Our target is a lumazine-binding protein from Pseudomonadota. The site lies along a helix near its N-terminus and takes in neighboring strands and loops.

Target sequence: MSGTHNDPRFAAVIGVLGRYFDGLYLSDTAILREVFHPKAHYATATEGELLELDMERYFPIVDKRPSPASRGEARADRIVSIEFAGPVTALAKVQCAIGEKAFTDFLSLIFVDGRWQIIAKVFHYDIQQQG

Starting nanobody: EVQLQASGGGLVQPGGSLRLSCAASGITVSKYVMSWYRQAPGKQREVVATILTNGFTYYQDSVEGRFTISRDMAKNTVYLQMNSLKPEDTAVYFCNAVDPKNQDEDYWGQGTQVTVSS

Backbone model:
């Protein structure tokens, strides 16, 4: 894990990212609501077209899929980097796996109401190949 | 009153090992994001290792593979096992606790000195 190591809020962001990973692993939108700002955006062009969602459209997708936990999948969560711009803005690059998809997420975070919250999730996934 | 008591520092030769302890009172370590930070002379304090409430761990690149953060729930204590120590690991090490529900309130322990010198 790399980034701006000397920021005293580094541990707080790591904590939020850990909850994010838990929410995805369990497909638990109650957990995801703790870490996403209500006005957050979800976006990808991995399949060639823009897919853009607000949280009201993203969370039902999570609710409807079988969780990695229910399938007994191993956790593959990784925090690649965390960088800060001033006291209330951060950018995190993270990785996780859901089924055969290996995700790399760029998460923009803001500090409001006493906690770090994800305000944008922009991502790419690769299909995991057997080696 | 929340108290974090860091201990276990000392003088060690390069390649040696130390185990730091952070005994907590006034909080339960499993409910907090627990971290070790360090501050070398003339440098800013930096995070070295973090253990989350769910037990997952994250490390700064310069210590990954050499340092291990862990906790003992019965003793309400967080540890930092430091192996293959290098002169650049010389610093005062601090224990930190962050409440995941109120992240602008965190707690710091007093530092413990680690010196790696031949």
């Amino acid at each position: 894990m790399s980034g701006t190591h000397n920021d005293p809020r580094f541990a707080a962001v790591i904590g939020v990212l850990g909850r994010y990973f838990d929410g995805l692993y369990l497909s638990d939108t109650a957990i995801l609501r703790e870490v996403f700002h209500p006005k957050a955006h979800y976006a990808t062009a991995t399949e060639g077209e823009l897919l853009e969602l607000d949280m009201e459209r993203y969370f039902p997708i999570v609710d409807k899929r079988p969780s990695p936990a229910s399938r007994g999948e191993a956790r593959a969560d990784r925090i690649v980097s965390i960088e800060f711009a001033g006291p209330v803005t951060a950018l995190a690059k993270v990785q996780c796996a859901i089924g055969e998809k290996a995700f790399t997420d760029f998460l923009s975070l803001i500090f409001v109401d006493g906690r770090w919250q994800i305000i944008a999730k922009v991502f790419h996934y690769d299909i995991q190949q057997q080696g | 009153e929340v108290q974090l008591q860091a201990s276990g520092g000392g003088l060690v030769q390069p390649g040696g090992s130390l185990r730091l302890s952070c005994a907590a009172s006034g909080i339960t370590v499993s409910k907090y994001v627990m971290s070790w930070y360090r501050q070398a002379p003339g440098k800013q304090r930096e995070v070295v290792a973090t253990i989350l409430t769910n037990g997952f761990t994250y490390y700064q690149d310069s210590v990954e593979g050499r340092f291990t953060i862990s906790r003992d729930m019965a003793k309400n204590t967080v540890y930092l096992q430091m192996n293959s120590l290098k002169p650049e690991d010389t610093a005062v090490y601090f224990c930190n606790a962050v409440d995941p529900k109120n992240q602008d309130e965190d707690y710091w322990g007093q530092g413990t000195q680690v010196t790696v010198s031949s």

Both chains are numbered sequentially, without an antibody numbering scheme. Every structure and binding outcome here is a prediction, with no measured affinity behind it.

At the outset, the binder's CDR2 lies against target Ile14, Asp22 and Arg75, its CDR3 meets Ala12, Phe111 and the stretch from Gly114 to Trp116, and its framework touches the N-terminal tail. Each round edits the current lead and is compared with it.

## Round 1: positions 35 and 56

We begin with Ser35→Lys in CDR1 and Phe56→Ile in CDR2. The serine only grazes target Ala11, while the phenylalanine rests against Arg75. Predicted binding is sharply reduced, and no reliable complex emerges. Lysine may crowd the interface, or the aromatic ring may be missed; this pair cannot tell us which.

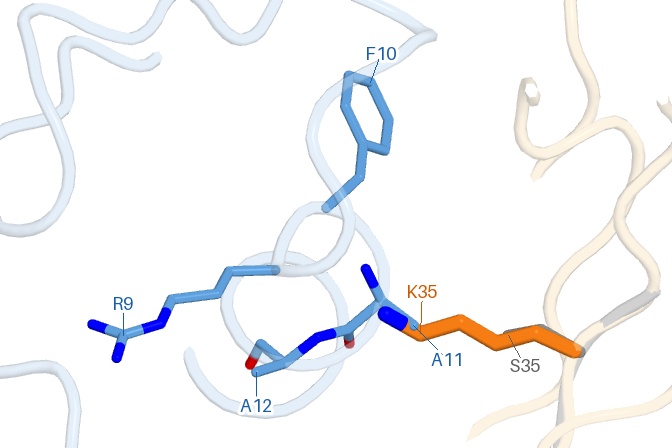
Ser35→Lys near target Arg9, Phe10, Ala11 and Ala12, with the variant overlaid on the earlier pose; the old side chain is gray, the new one orange and the target blue. In every panel, a dashed line is a polar contact in that particular model; the text goes by what most predictions agree on, which may be fewer bonds.

## Round 2: positions 58 and 59

Next come Tyr58→Lys and Tyr59→Phe, both in CDR2. Tyr58 lies against target Met1, Ile14 and Ile79, whereas Tyr59 just brushes Met1. The predicted effect is strongly negative, again without a dependable pose. Putting a charge on that hydrophobic patch is a plausible cause, though neither edit is tested alone.

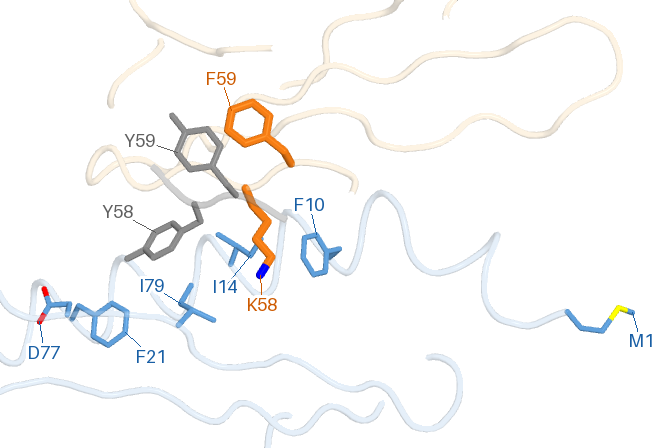
Tyr58→Lys and Tyr59→Phe, with target Met1, Phe10, Ile14, Phe21, Asp77 and Ile79.

## Round 3: positions 52 and 106

We pair Leu52→Ile in CDR2 with Asp106→Tyr in CDR3. The leucine contacts target Ile14, and the aspartate hardly reaches Pro8. Predicted binding is improved, and both edits enter the current lead.

Ile52 now sits against Gly18 and Tyr106 against Pro8. Binder Tyr58 adds Gly18 and Phe21, and Val47 adds Ile14, while Gln44 and Glu46 release the target's tail. Glycine leaves room for close packing, and aromatic rings suit proline, so either edit could contribute.

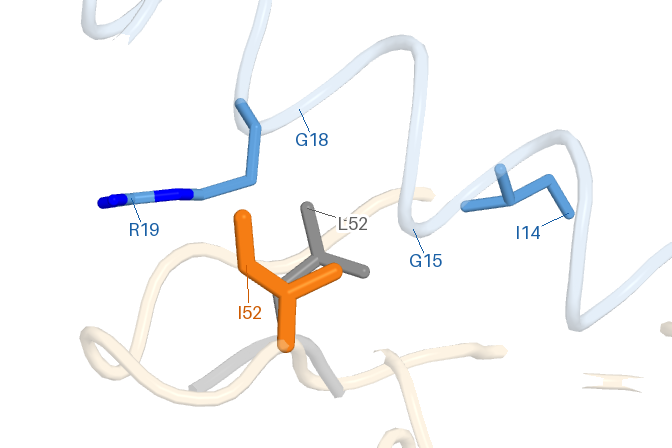
Leu52→Ile beside target Ile14, Gly15, Gly18 and Arg19.

## Round 4: position 106

Tyr106→Asn replaces the ring resting on target Pro8. Predicted binding is weaker, so tyrosine stays. Asparagine still contacts Pro8, but a small polar amide probably covers the proline less well than a broad aromatic face.

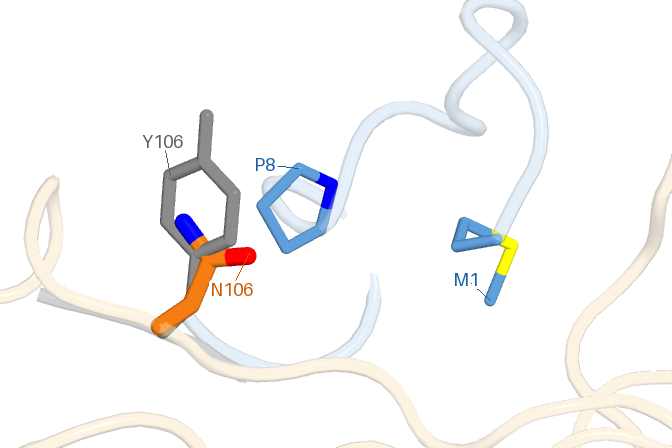
Tyr106→Asn with target Met1 and Pro8.

## Round 5: position 35

Ser35→Met changes only the serine that skims target Ala11. The edit is predicted to be severely damaging, and the binder has no convincing placement. Methionine is uncharged, so its size is the likelier difficulty.

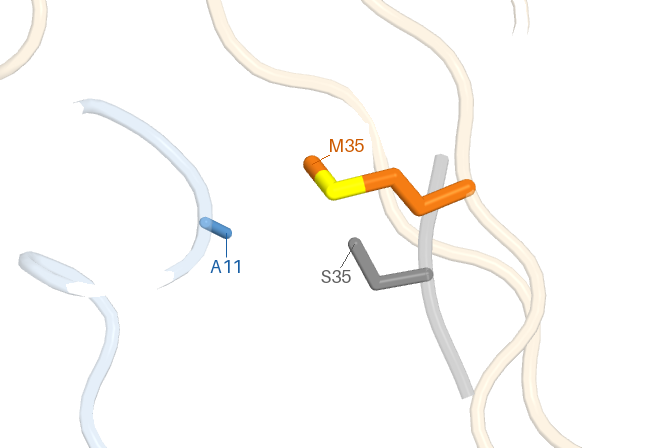
Ser35→Met next to target Ala11.

## Round 6: position 56

Phe56→Trp enlarges the ring that leans on target Arg75. This is favored by the calculation and joins the current lead.

The tryptophan nestles against Gly18, Phe21 and Ile79 and hydrogen-bonds to Asp77. Binder Ile52 gains Arg19, while Tyr58 gives up Gly18 and Phe21, and Val33 leaves Ala11. Indole seems suited to this mixed surface, offering a wide hydrophobic face and an NH donor that phenylalanine lacks.

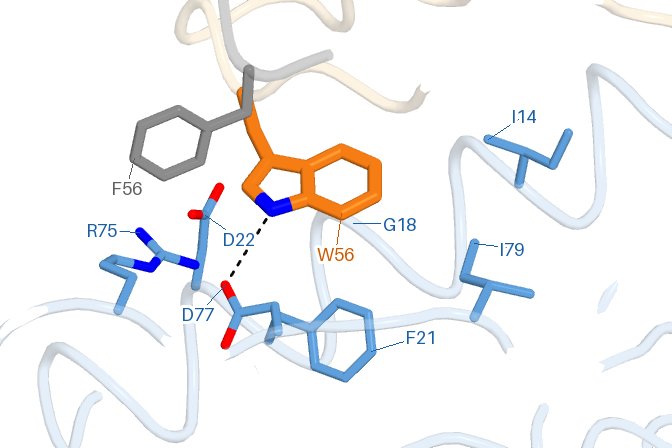
Phe56→Trp among target Ile14, Gly18, Phe21, Asp22, Arg75, Asp77 and Ile79.

## Round 7: position 104

In CDR3, Asp104→Met alters a residue lying against target Phe111. Predicted binding is essentially unchanged, and the current lead keeps aspartate. Methionine makes the same contact, suggesting that neither charge nor extra hydrophobicity matters much here.

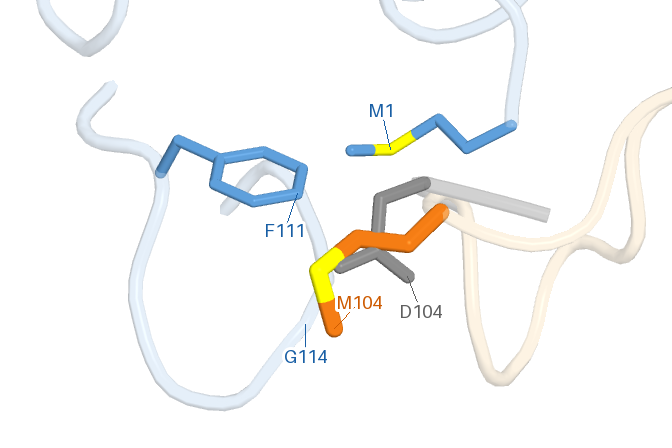
Asp104→Met with target Met1, Phe111 and Gly114.

## Round 8: position 35

Ser35→Glu puts an acid where serine lightly touches target Ala11. Predicted binding is much weaker, with no trustworthy pose. Like methionine, glutamate may be too long, and burying its charge could add a further cost.

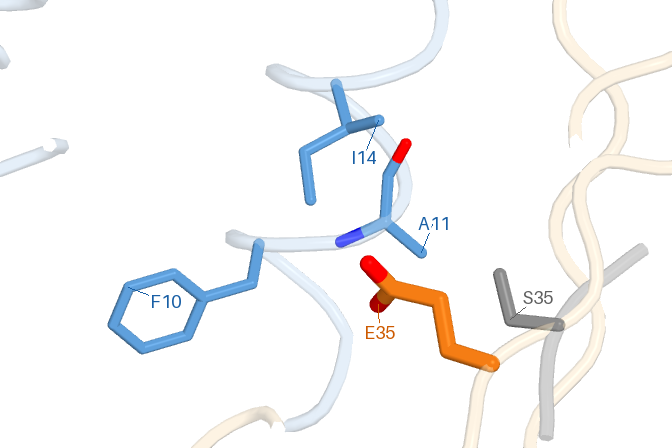
Ser35→Glu near target Phe10, Ala11 and Ile14.

## Round 9: position 52

Ile52→Leu restores the original residue where isoleucine contacts target Gly18 and Arg19. The reversal is strongly disfavored by the calculation.

Leucine touches Gly15 and Gly18 instead, and binder Trp56 loses its hydrogen bond to Asp77. Since these residues are isomers, shape is the likely explanation: with Trp56 present, isoleucine's branch near the backbone may seat the loop better.

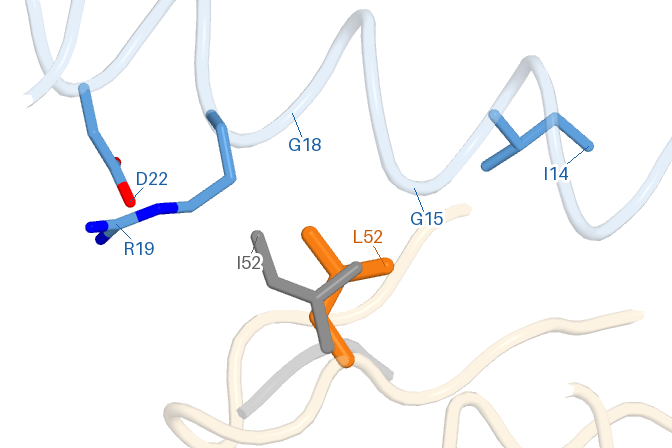
Ile52→Leu beside target Ile14, Gly15, Gly18, Arg19 and Asp22.

## Round 10: position 35

With Ser35→Phe, a ring replaces the serine at the edge of target Ala11. Predicted binding is greatly reduced, and the complex cannot be modelled with confidence. Every replacement tried here is larger than serine, which points to a shortage of room whatever the chemistry.

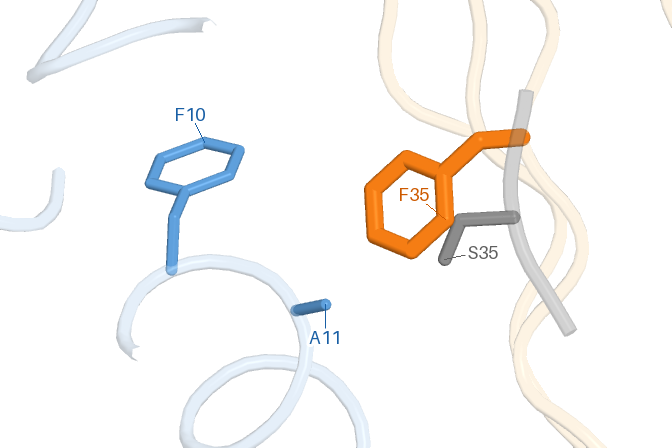
Ser35→Phe with target Phe10 and Ala11.

## Round 11: position 102

Asn102→Thr edits a CDR3 residue in marginal contact with target Gly114. The predicted effect is negative. Threonine's contact is just as faint, yet binder Ile52 loses Arg19 and Trp56 loses its hydrogen bond to Asp77. The local contacts do not explain these changes in another loop.

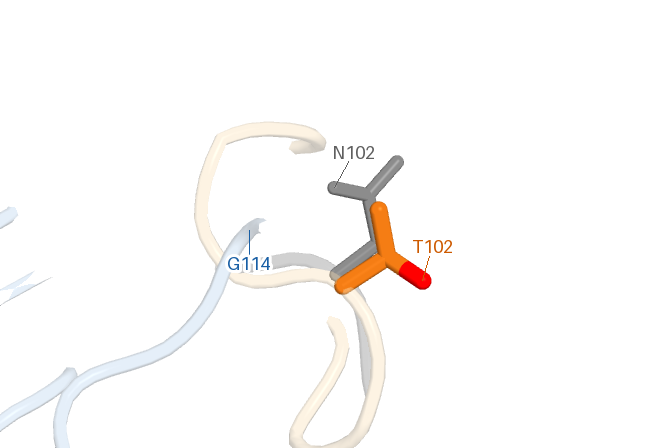
Asn102→Thr next to target Gly114.

## Round 12: position 58

Tyr58→Phe removes the hydroxyl from the ring covering target Ile14 and Ile79. Predicted binding is reduced.

Phenylalanine keeps both contacts and binder Val33 regains Ala11, but the Ile52 contact with Arg19 and the Trp56 hydrogen bond to Asp77 disappear. The hydroxyl may help position CDR2 indirectly.

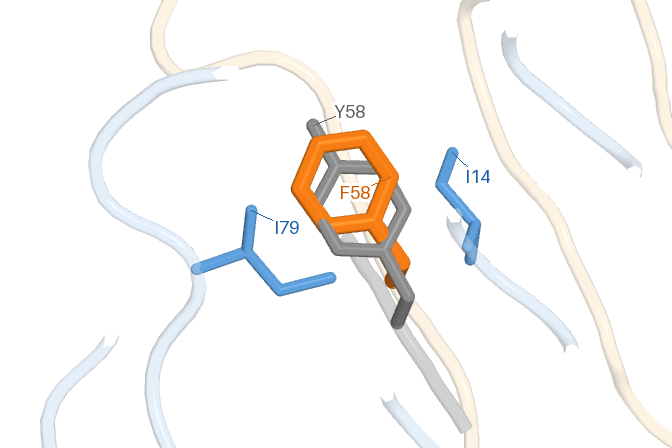
Tyr58→Phe against target Ile14 and Ile79.

## Round 13: position 50

Thr50→Gly strips away a CDR2 side chain that presses on target Ile14. This is predicted to be highly damaging. Glycine makes no lasting contact with the target, so it probably leaves a gap, and it may also loosen the binder's backbone.

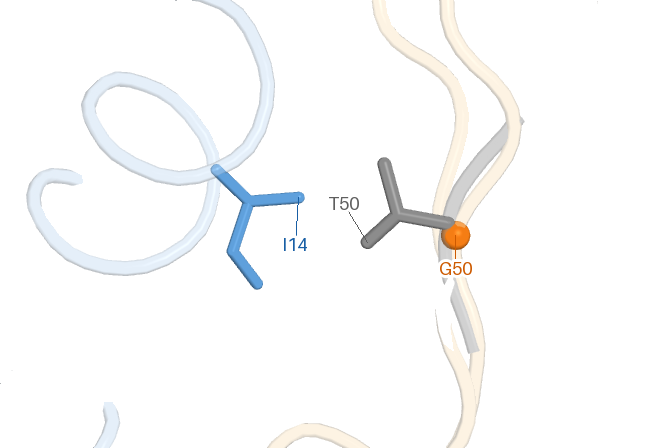
Thr50→Gly beside target Ile14.

## Round 14: position 54

Asn54→Ser shortens the CDR2 residue that hydrogen-bonds to target Asp22. The edit is predicted to be advantageous and is carried forward. Serine preserves the bond, and binder Trp56 now also packs against Asp77. A shorter donor may let the loop settle closer.

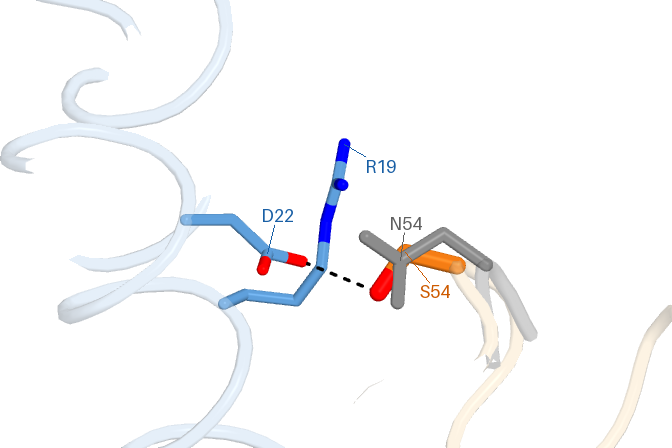
Asn54→Ser with target Arg19 and Asp22.

## Round 15: positions 33 and 52

We combine Val33→His in CDR1 with Ile52→Glu. The valine rests on target Gly15, the isoleucine on Gly18 and Arg19. Predicted binding is far weaker, and neither edit is kept.

His33 retains Gly15 and binder Ser54 gains a hydrogen bond to Arg19. Glu52 still touches Gly18, but brings its negative charge close to Asp22. Repulsion is a likely contributor, although histidine may share the blame.

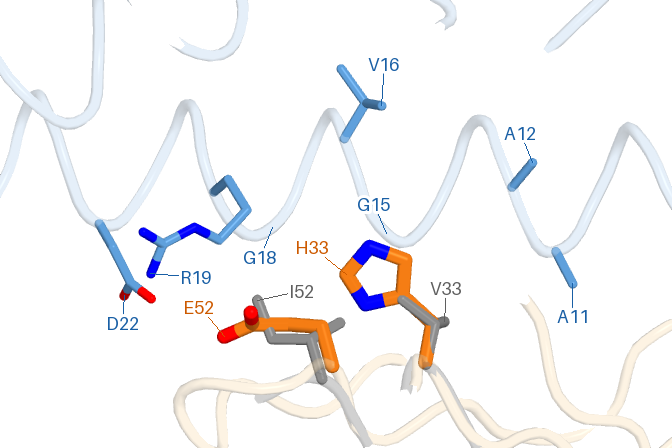
Ile52→Glu and Val33→His along target Ala11, Ala12, Gly15, Val16, Gly18, Arg19 and Asp22.

## What the target asks of a binder

The best design carries Leu52→Ile, Asn54→Ser, Phe56→Trp and Asp106→Tyr. Its interface is confidently modelled, and its predicted binding is much stronger than at the start.

Final nanobody: EVQLQASGGGLVQPGGSLRLSCAASGITVSKYVMSWYRQAPGKQREVVATIITSGWTYYQDSVEGRFTISRDMAKNTVYLQMNSLKPEDTAVYFCNAVDPKNQDEYYWGQGTQVTVSS

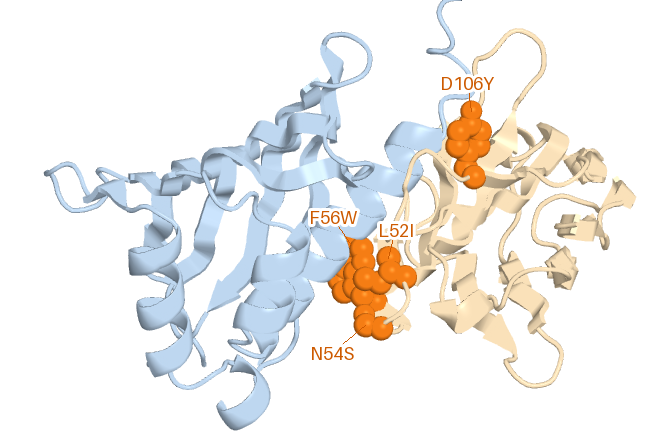
The final complex, with the target pale blue, the binder pale orange and side chains that differ from the start as orange spheres.

The predictions favor a CDR2 closely fitted to the target's helix. They call for threonine's side chain at 50 against Ile14, isoleucine at 52 over Gly18 and Arg19, and a short hydrogen-bond donor at 54 for Asp22. Tryptophan at 56 covers Gly18, Phe21 and Ile79 while bonding to Asp77, and tyrosine at 58 spans Ile14 and Ile79.

In CDR3, they favor an aromatic ring at 106 on target Pro8 and keeping Asn102, while 104 accepts aspartate or methionine. Binder Gln103 bonds to the backbone of Gly114 and Trp116. In the framework, Tyr37 bonds to the backbone of target Asp7 and Ala11, and Asp61 forms a salt bridge with Arg78. None of these last positions is tested by an edit.

The calculations argue against enlarging binder Ser35, emptying position 50, returning to leucine at 52 or removing the Tyr58 hydroxyl. Less certainly, since the evidence comes from paired edits, they also disfavor an acid at 52 near target Asp22 and a charge at 58 on the hydrophobic patch.